Interviewer: The target is the tail fiber assembly protein from Limnobaculum zhutongyuii.

Its sequence: METIFYSAKTNSAYPESLKGEYMQAGSWPDDAMEISGAIYTEFFMSHPPDGKVRMADESGLPLWGDIPLPTPEELKVIANAKKQSLMDAANSHINAYQWPSKLALGRLNDADKGKFNRWLDYLDALNAIDTSLVPDIEWPTTPE

The starting nanobody, numbered sequentially along the chain: EVQLVESGGGLVQAGGSLRLSCVASGIDISDKALAWYRQPPGNERDWVATIFGSTTNYADSVKGRFTVSRDNAKNTLYLQMNSLEPEDTATYYCWDFDARIWGQGTLVTVSS

Predicted complex (target, then binder):
Amino acid sequence: METIFYSAKTNSAYPESLKGEYMQAGSWPDDAMEISGAIYTEFFMSHPPDGKVRMADESGLPLWGDIPLPTPEELKVIANAKKQSLMDAANSHINAYQWPSKLALGRLNDADKGKFNRWLDYLDALNAIDTSLVPDIEWPTTPE
Amino acid sequence: EVQLVESGGGLVQAGGSLRLSCVASGIDISDKALAWYRQPPGNERDWVATIFGSTTNYADSVKGRFTVSRDNAKNTLYLQMNSLEPEDTATYYCWDFDARIWGQGTLVTVSS
């Protein structure tokens, strides 16, 4: 196995074969430390334990730390993106089936009126979501 | 089991471009909120961009230069990075909001 270095500053592994390229670019980390093949396999080639992420310890070696939580602002951004995407998909679905036009011209049968109403209820529920209530948002189930 | 694997990092000169990939397995990313984060040397992990459906959001420091996208058929998240600056040097991680998992990271080094 090729010699592998770890840098706590970058939380990354560096193969020795690339050292020359990094040094010529002035980018070889000054805290690079050779790590064993076993350490490389555990922290870079294996699936992390549930709820863990690779971090550097105080000795400059990798360890499994707890997953950092997103900030409330990041959670709100994600929730707003999900709300908008679900609303766009629902509107696209309604328009693809031409339900509004068919209803206006009397061409929508009772079964499809029922579907249209369920999708409108879904849109109403989505629109009512207050995304400032992250992480405690109940997302409505997409209709069939 | 669920995994995210980043790739596409490397050395690049300032002003250059890179495209990062994050390949998912064990989940279908088409209905997930996904994000890119980065950890600059000696610093904490910072948010870069999010995508859900067709909706994207970016940190102010990368707006206009970075584009997040995905290919649902390949189950892959992308980050197109243009006009790279030395301050963009970091290890880049993808993250799945719903599954609460991180990838292993891919190092991007931007030289002056």

Designer: All structures and outcomes here are computed rather than measured, with each verdict resting on how a predicted interface scores.

Interviewer: How does the binder fare with T55R and F97S together?

Designer: That mutant scores below the starting sequence, which remains the working design. Originally, Thr55 in CDR2 rests against the target's Ala81, and Phe97 in CDR3 lies against Leu75 and Ile78 on the same target helix. With arginine and serine there, the binder has no reliable predicted placement. Serine gives up a large hydrophobic surface and arginine adds bulk and charge, but this pair cannot tell us which matters.

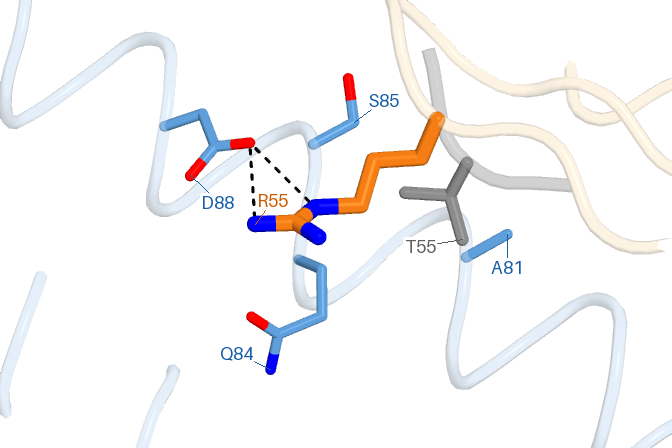
T55R near the target's Ala81, Gln84, Ser85 and Asp88, with the old side chain in gray, the new one in orange and target residues in blue. In every panel, a dashed line is a polar contact in that particular model; some don't hold up in repeat predictions, and the text doesn't count them.

Interviewer: What about R100G, in CDR3?

Designer: It also scores below the working design. The binder's Arg100 only grazes the target's Ile67 and Leu69, yet with glycine the prediction settles on no dependable pose. Such light contact hardly explains the drop. Glycine may make the loop too flexible to hold its shape.

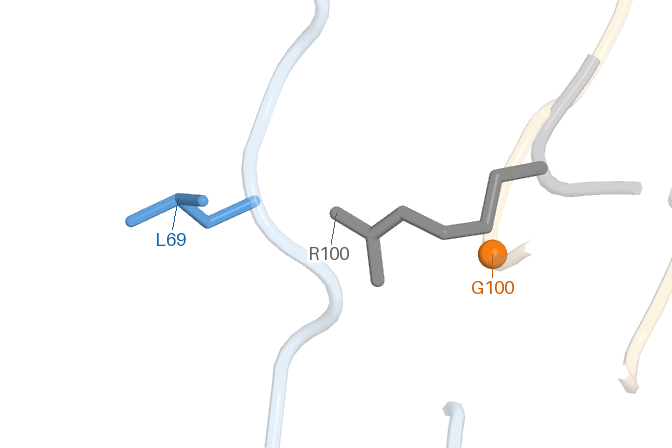
R100G beside the target's Leu69.

Interviewer: And F97M by itself?

Designer: The score falls below the working design's. The phenylalanine's contacts with the target's Leu75 and Ile78 give way to an uncertain pose. Methionine is hydrophobic too, so I infer that this spot favors the broad, rigid shape of the ring over a flexible chain.

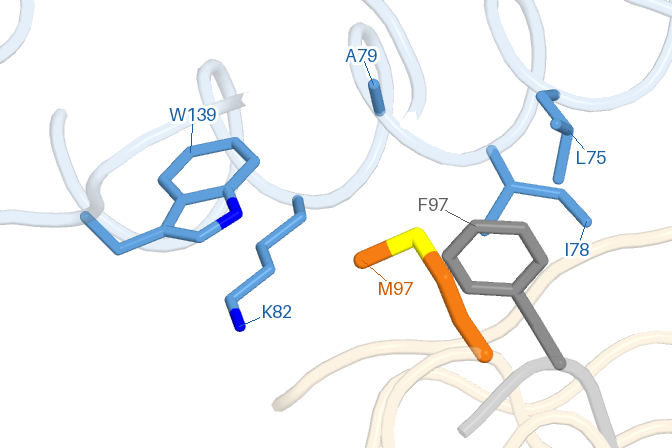
F97M among the target's Leu75, Ile78, Ala79, Lys82 and Trp139.

Interviewer: What happens when T55H is paired with R100L?

Designer: The mutant scores about level with the working design, so neither mutation is kept. Where Thr55 meets the target's Ala81, histidine lies against Ser85 and Asp88. Leu100 brushes Ile67 and no longer reaches Leu69. Elsewhere, the binder's Leu107 gains contact with the target's Thr10, while its Glu1 comes close to the similarly charged Asp50. Gains and costs may cancel. At least in this pairing, position 100 manages without a positive charge.

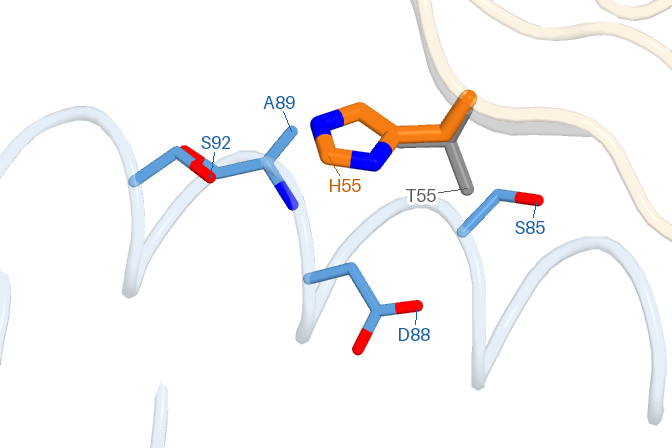
T55H near the target's Ser85, Asp88, Ala89 and Ser92, with the old binder laid onto the new pose.

Interviewer: How does I101R do?

Designer: It scores much the same, and the working design stays. Ile101 in CDR3 has no consistent contact with the target, whereas arginine forms a salt bridge with Asp50 in a target loop. Meanwhile, the binder's Phe97 loses the target's Leu75, and its Trp102 loses Pro68. The charge pairing suits that spot, but the lost packing may offset it.

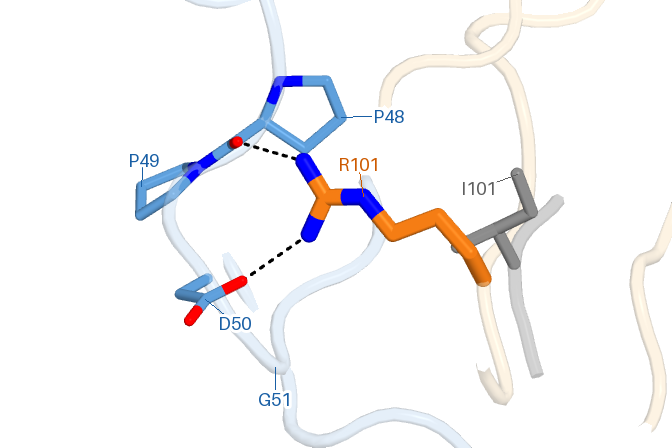
I101R beside the target's Pro48, Pro49, Asp50 and Gly51.

Interviewer: Over in CDR1, what does D28T do?

Designer: The score is essentially unchanged, and the mutation is not adopted. Neither aspartate nor threonine keeps a lasting contact with the target. The binder's Gln104 loses a hydrogen bond to the target's Arg54, with no evident cost.

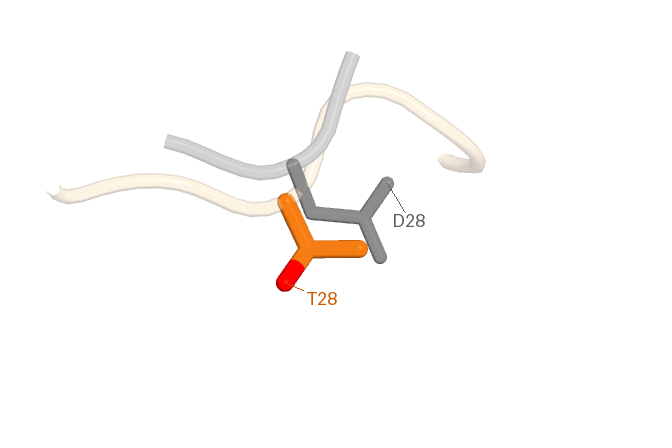
D28T, with no target residue close enough to be drawn.

Interviewer: And K32N, in the same loop?

Designer: This mutant scores above the working design and takes its place. Neither lysine nor asparagine holds a steady contact with the target, so the effect looks indirect. In CDR3, Phe97 adds contact with the target's Ala79, Asp98 forms a salt bridge with Lys82, and Arg100 hydrogen-bonds to the backbone of Pro135. The binder also loses Trp102's contact with the target's Pro68 and a hydrogen bond from Gln104 to Arg54. Perhaps removing the positive charge at 32 leaves Asp98 freer to pair with the target's lysine.

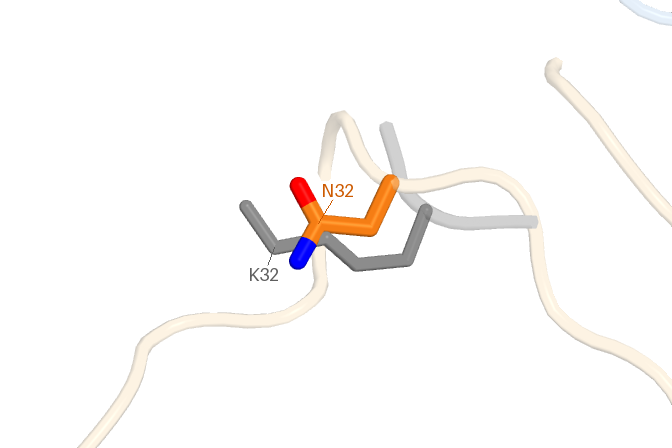
K32N, with no target residue near enough to appear.

Interviewer: With Asn32 in place, how does F97M come out?

Designer: It scores below the new working design. Phe97 now touches the target's Leu75, Ile78 and Ala79, and methionine again leaves the binder's position in doubt. The same result in both backgrounds strengthens the case that this nonpolar patch favors the ring.

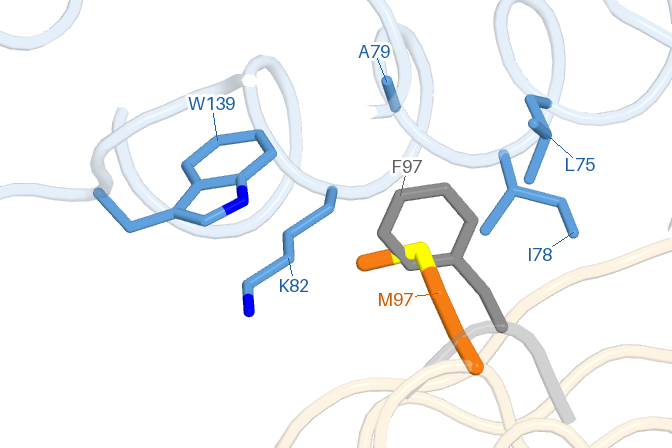
F97M with the target's Leu75, Ile78, Ala79, Lys82 and Trp139 around it.

Interviewer: What of F52L, in CDR2?

Designer: That one lands far below the working design. The binder's Phe52 lies across the target's Lys82, Ser85 and Leu86, and its backbone hydrogen-bonds to Ser85. With leucine, no trustworthy pose emerges. The shorter, branched side chain probably cannot cover as much of the helix as the ring does.

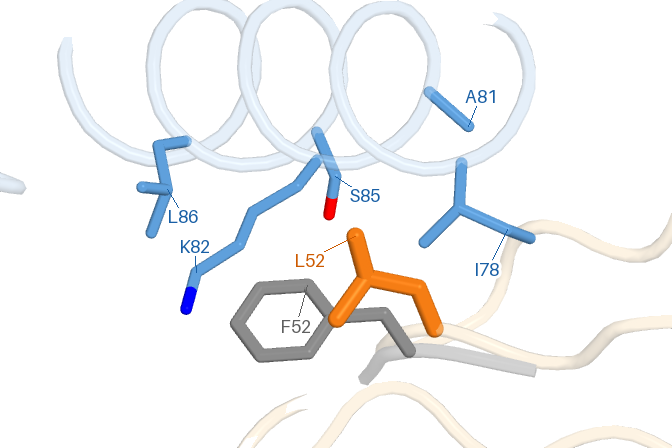
F52L against the target's Ile78, Ala81, Lys82, Ser85 and Leu86.

Interviewer: How about A33W, in CDR1?

Designer: The mutant scores far below the working design. The binder's Ala33 just brushes the target's Ile78, and with tryptophan the complex cannot be placed with confidence. The likely reason is too little room for so large a ring between the nanobody and the helix.

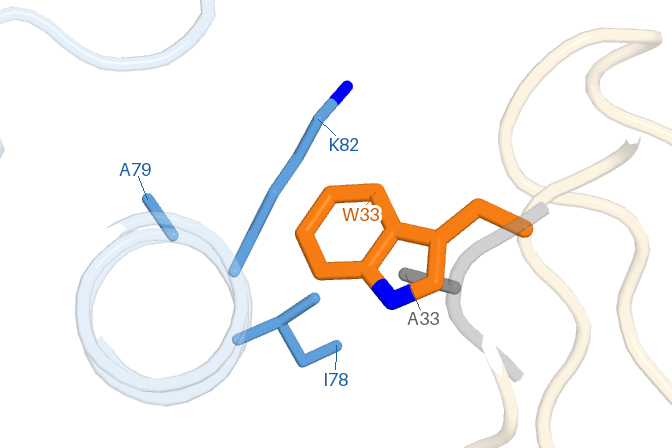
A33W near the target's Ile78, Ala79 and Lys82.

Interviewer: And A33V at that position?

Designer: Valine scores below the working design too, though by less than tryptophan. It makes fuller contact than alanine, pressing against the target's Ile78 and Lys82, and the binder's Trp102 regains Pro68. However, Arg100 loses its hydrogen bond to the backbone of the target's Pro135. Even modest extra bulk here may shift the binder at the expense of contacts elsewhere.

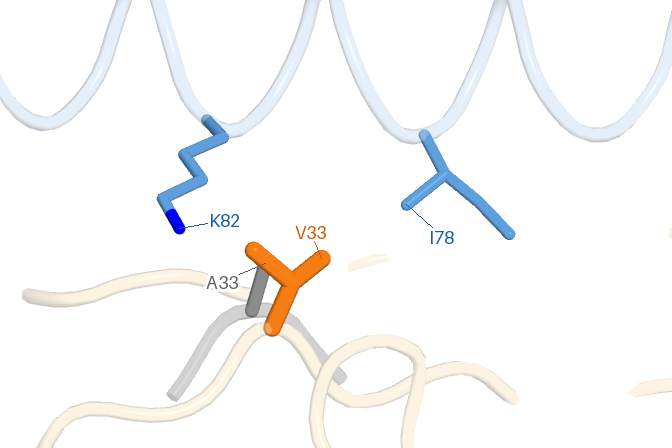
A33V beside the target's Ile78 and Lys82.

Interviewer: What if D28T and I101R go in together, on top of K32N?

Designer: The combination scores above the working design, and both mutations are carried forward. Position 28 still has no stable contact with the target, while Arg101 again forms the salt bridge to Asp50 that isoleucine cannot. The binder's Phe97 also reaches the target's Val134, Arg100 pairs with Asp136, and Trp102 rests against Val53. Each mutation alone made little difference before K32N, so the gain could depend on their pairing or on Asn32. Neither can be given the credit.

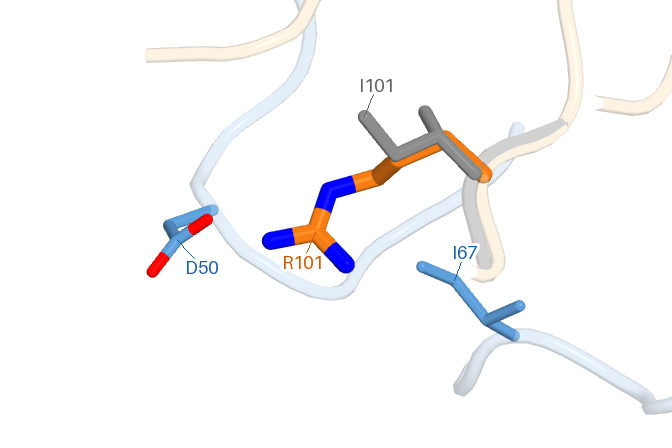
I101R near the target's Asp50 and Ile67.

Interviewer: How does A99D, in CDR3, compare?

Designer: It comes out above and becomes the working design. Neither alanine nor aspartate makes a persistent contact with the target. The one addition is between the binder's framework Tyr37 and the target's Ile78. Aspartate might help organize a loop that now carries two adjacent arginines, but the contacts leave the gain largely unexplained.

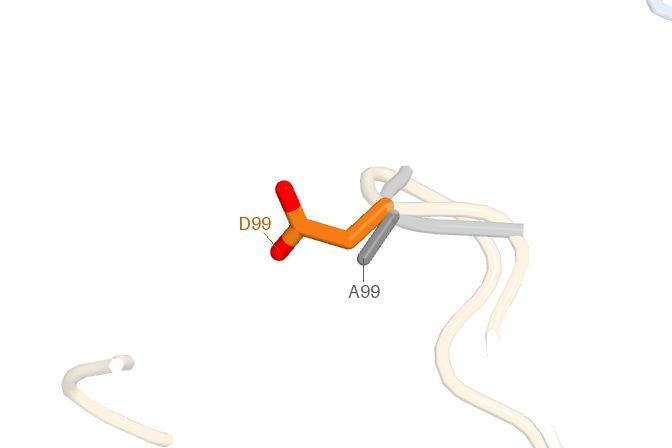
A99D, with no target residue within drawing range.

Interviewer: What does A33V do in this background?

Designer: Here it scores far below the working design. Ala33 already touches the target's Lys82, and valine adds Ile78. The binder's Thr55 gains the target's Ser85, and its Asp46 moves away from the like-charged Glu74. But Tyr37 loses both Pro70 and Ile78 on the target. As before, more contact at 33 comes with losses elsewhere, suggesting that a larger side chain acts as a wedge.

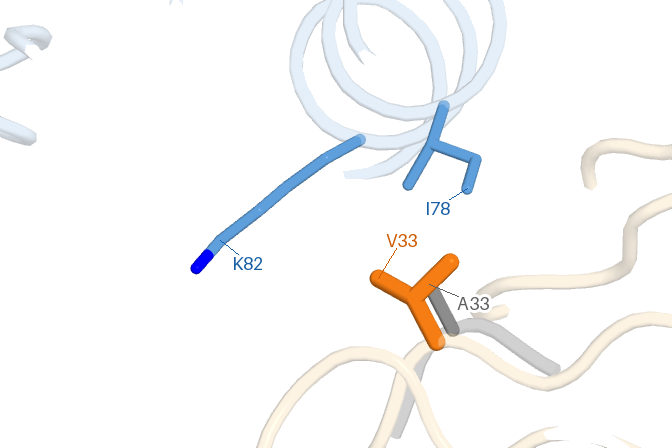
A33V next to the target's Ile78 and Lys82.

Interviewer: And G53Q, in CDR2?

Designer: Its score is below the working design's. Glycine only skims the target's Ser85, while glutamine hydrogen-bonds to it, and the binder's Gln104 recovers a hydrogen bond to Arg54. In exchange, the binder loses backbone hydrogen bonds from Trp47 to the target's Glu74 and from Phe52 to Ser85, along with Thr55's contact with Ala81. Glycine may permit a loop shape that seats its neighbors better.

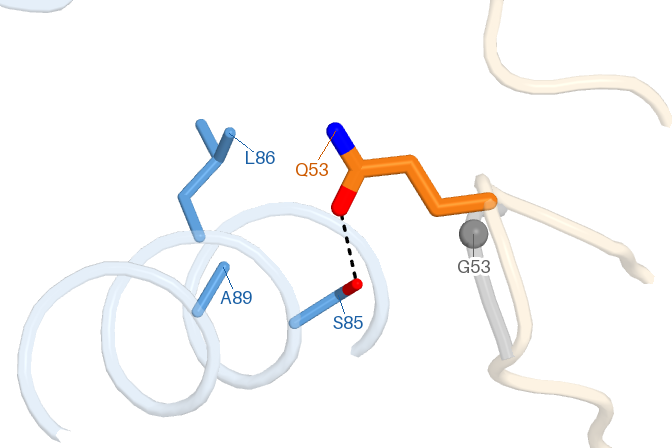
G53Q near the target's Ser85, Leu86 and Ala89.

Interviewer: Staying in CDR2, what about N57D?

Designer: The mutant scores above the working design and replaces it. Asn57 lightly touches the target's Ala81, and aspartate touches Val77 just as lightly. The side chain keeps about the same size and gains a negative charge, but it forms no salt bridge with the target. The contacts do not account for this improvement.

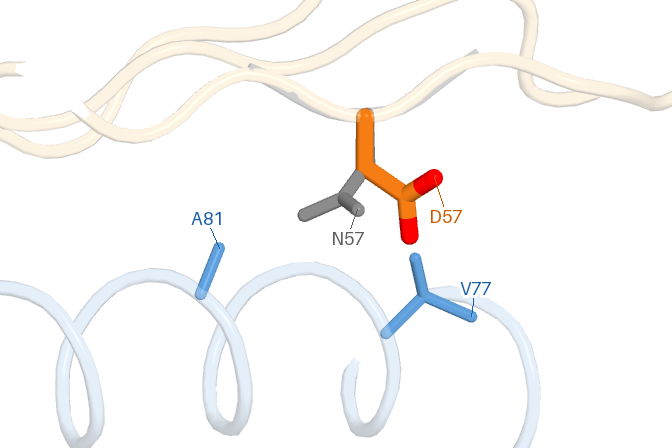
N57D beside the target's Val77 and Ala81.

Interviewer: How does F52L fare with those mutations in place?

Designer: It falls far below the working design. This time there is a pose to inspect. Leucine touches the target's Ala81 and Lys82, giving up phenylalanine's contacts with Ser85 and Leu86 and the backbone hydrogen bond. The binder's Ala33 loses the target's Lys82, and Ala35 loses Ile78. Trp95 gains Ile67 and Asp46 moves away from Glu74, apparently without compensating. The ring seems to help seat this whole face against the helix.

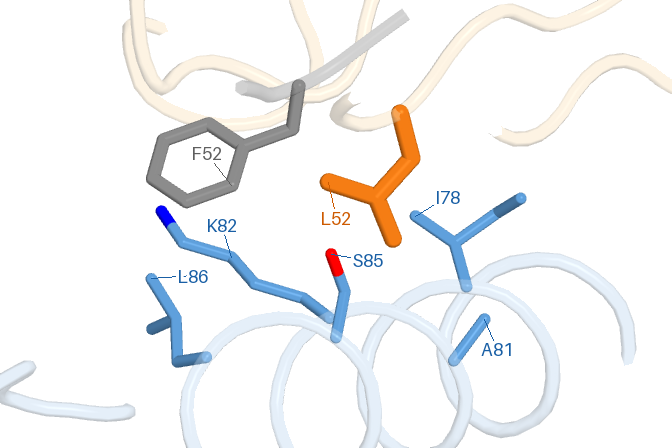
F52L among the target's Ile78, Ala81, Lys82, Ser85 and Leu86.

Interviewer: Which design is best overall?

Designer: The one carrying D28T, K32N, N57D, A99D and I101R. It scores far above the start, and its interface is predicted with confidence.

Its sequence: EVQLVESGGGLVQAGGSLRLSCVASGITISDNALAWYRQPPGNERDWVATIFGSTTDYADSVKGRFTVSRDNAKNTLYLQMNSLEPEDTATYYCWDFDDRRWGQGTLVTVSS

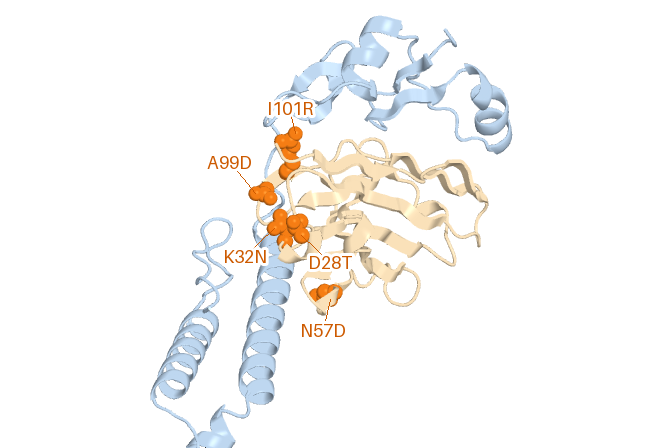
The whole final complex, with the target in pale blue, the binder in pale orange and the side chains that differ from the start as orange spheres.

Interviewer: What does this target want from a binder?

Designer: The predictions favor aromatic side chains along the target helix from Glu74 to Leu86. The binder's Phe52 covers Lys82, Ser85 and Leu86, while Phe97 meets Leu75, Ile78, Ala79 and the nearby Val134. Tyr37, Trp47 and Trp95 add further contact there.

Around that core, the favored design has complementary charges in CDR3: Asp98 for the target's Lys82, Arg100 for Asp136 and Arg101 for Asp50. Its framework supplies hydrogen bonds from Gly42, Thr91 and Tyr93 to the target's Lys9 through Ser12, and from Gln104 to Arg54, though those positions are untested by mutation. The predictions also favor Asn32, Asp57 and Asp99, which have little or no direct contact, and Thr28 in combination with Arg101.

They argue against replacing either phenylalanine with a nonaromatic side chain, even a hydrophobic one, and against glycine at 100. They favor keeping Ala33 and Gly53 small, since the new contacts that larger residues make there come with losses elsewhere in the interface.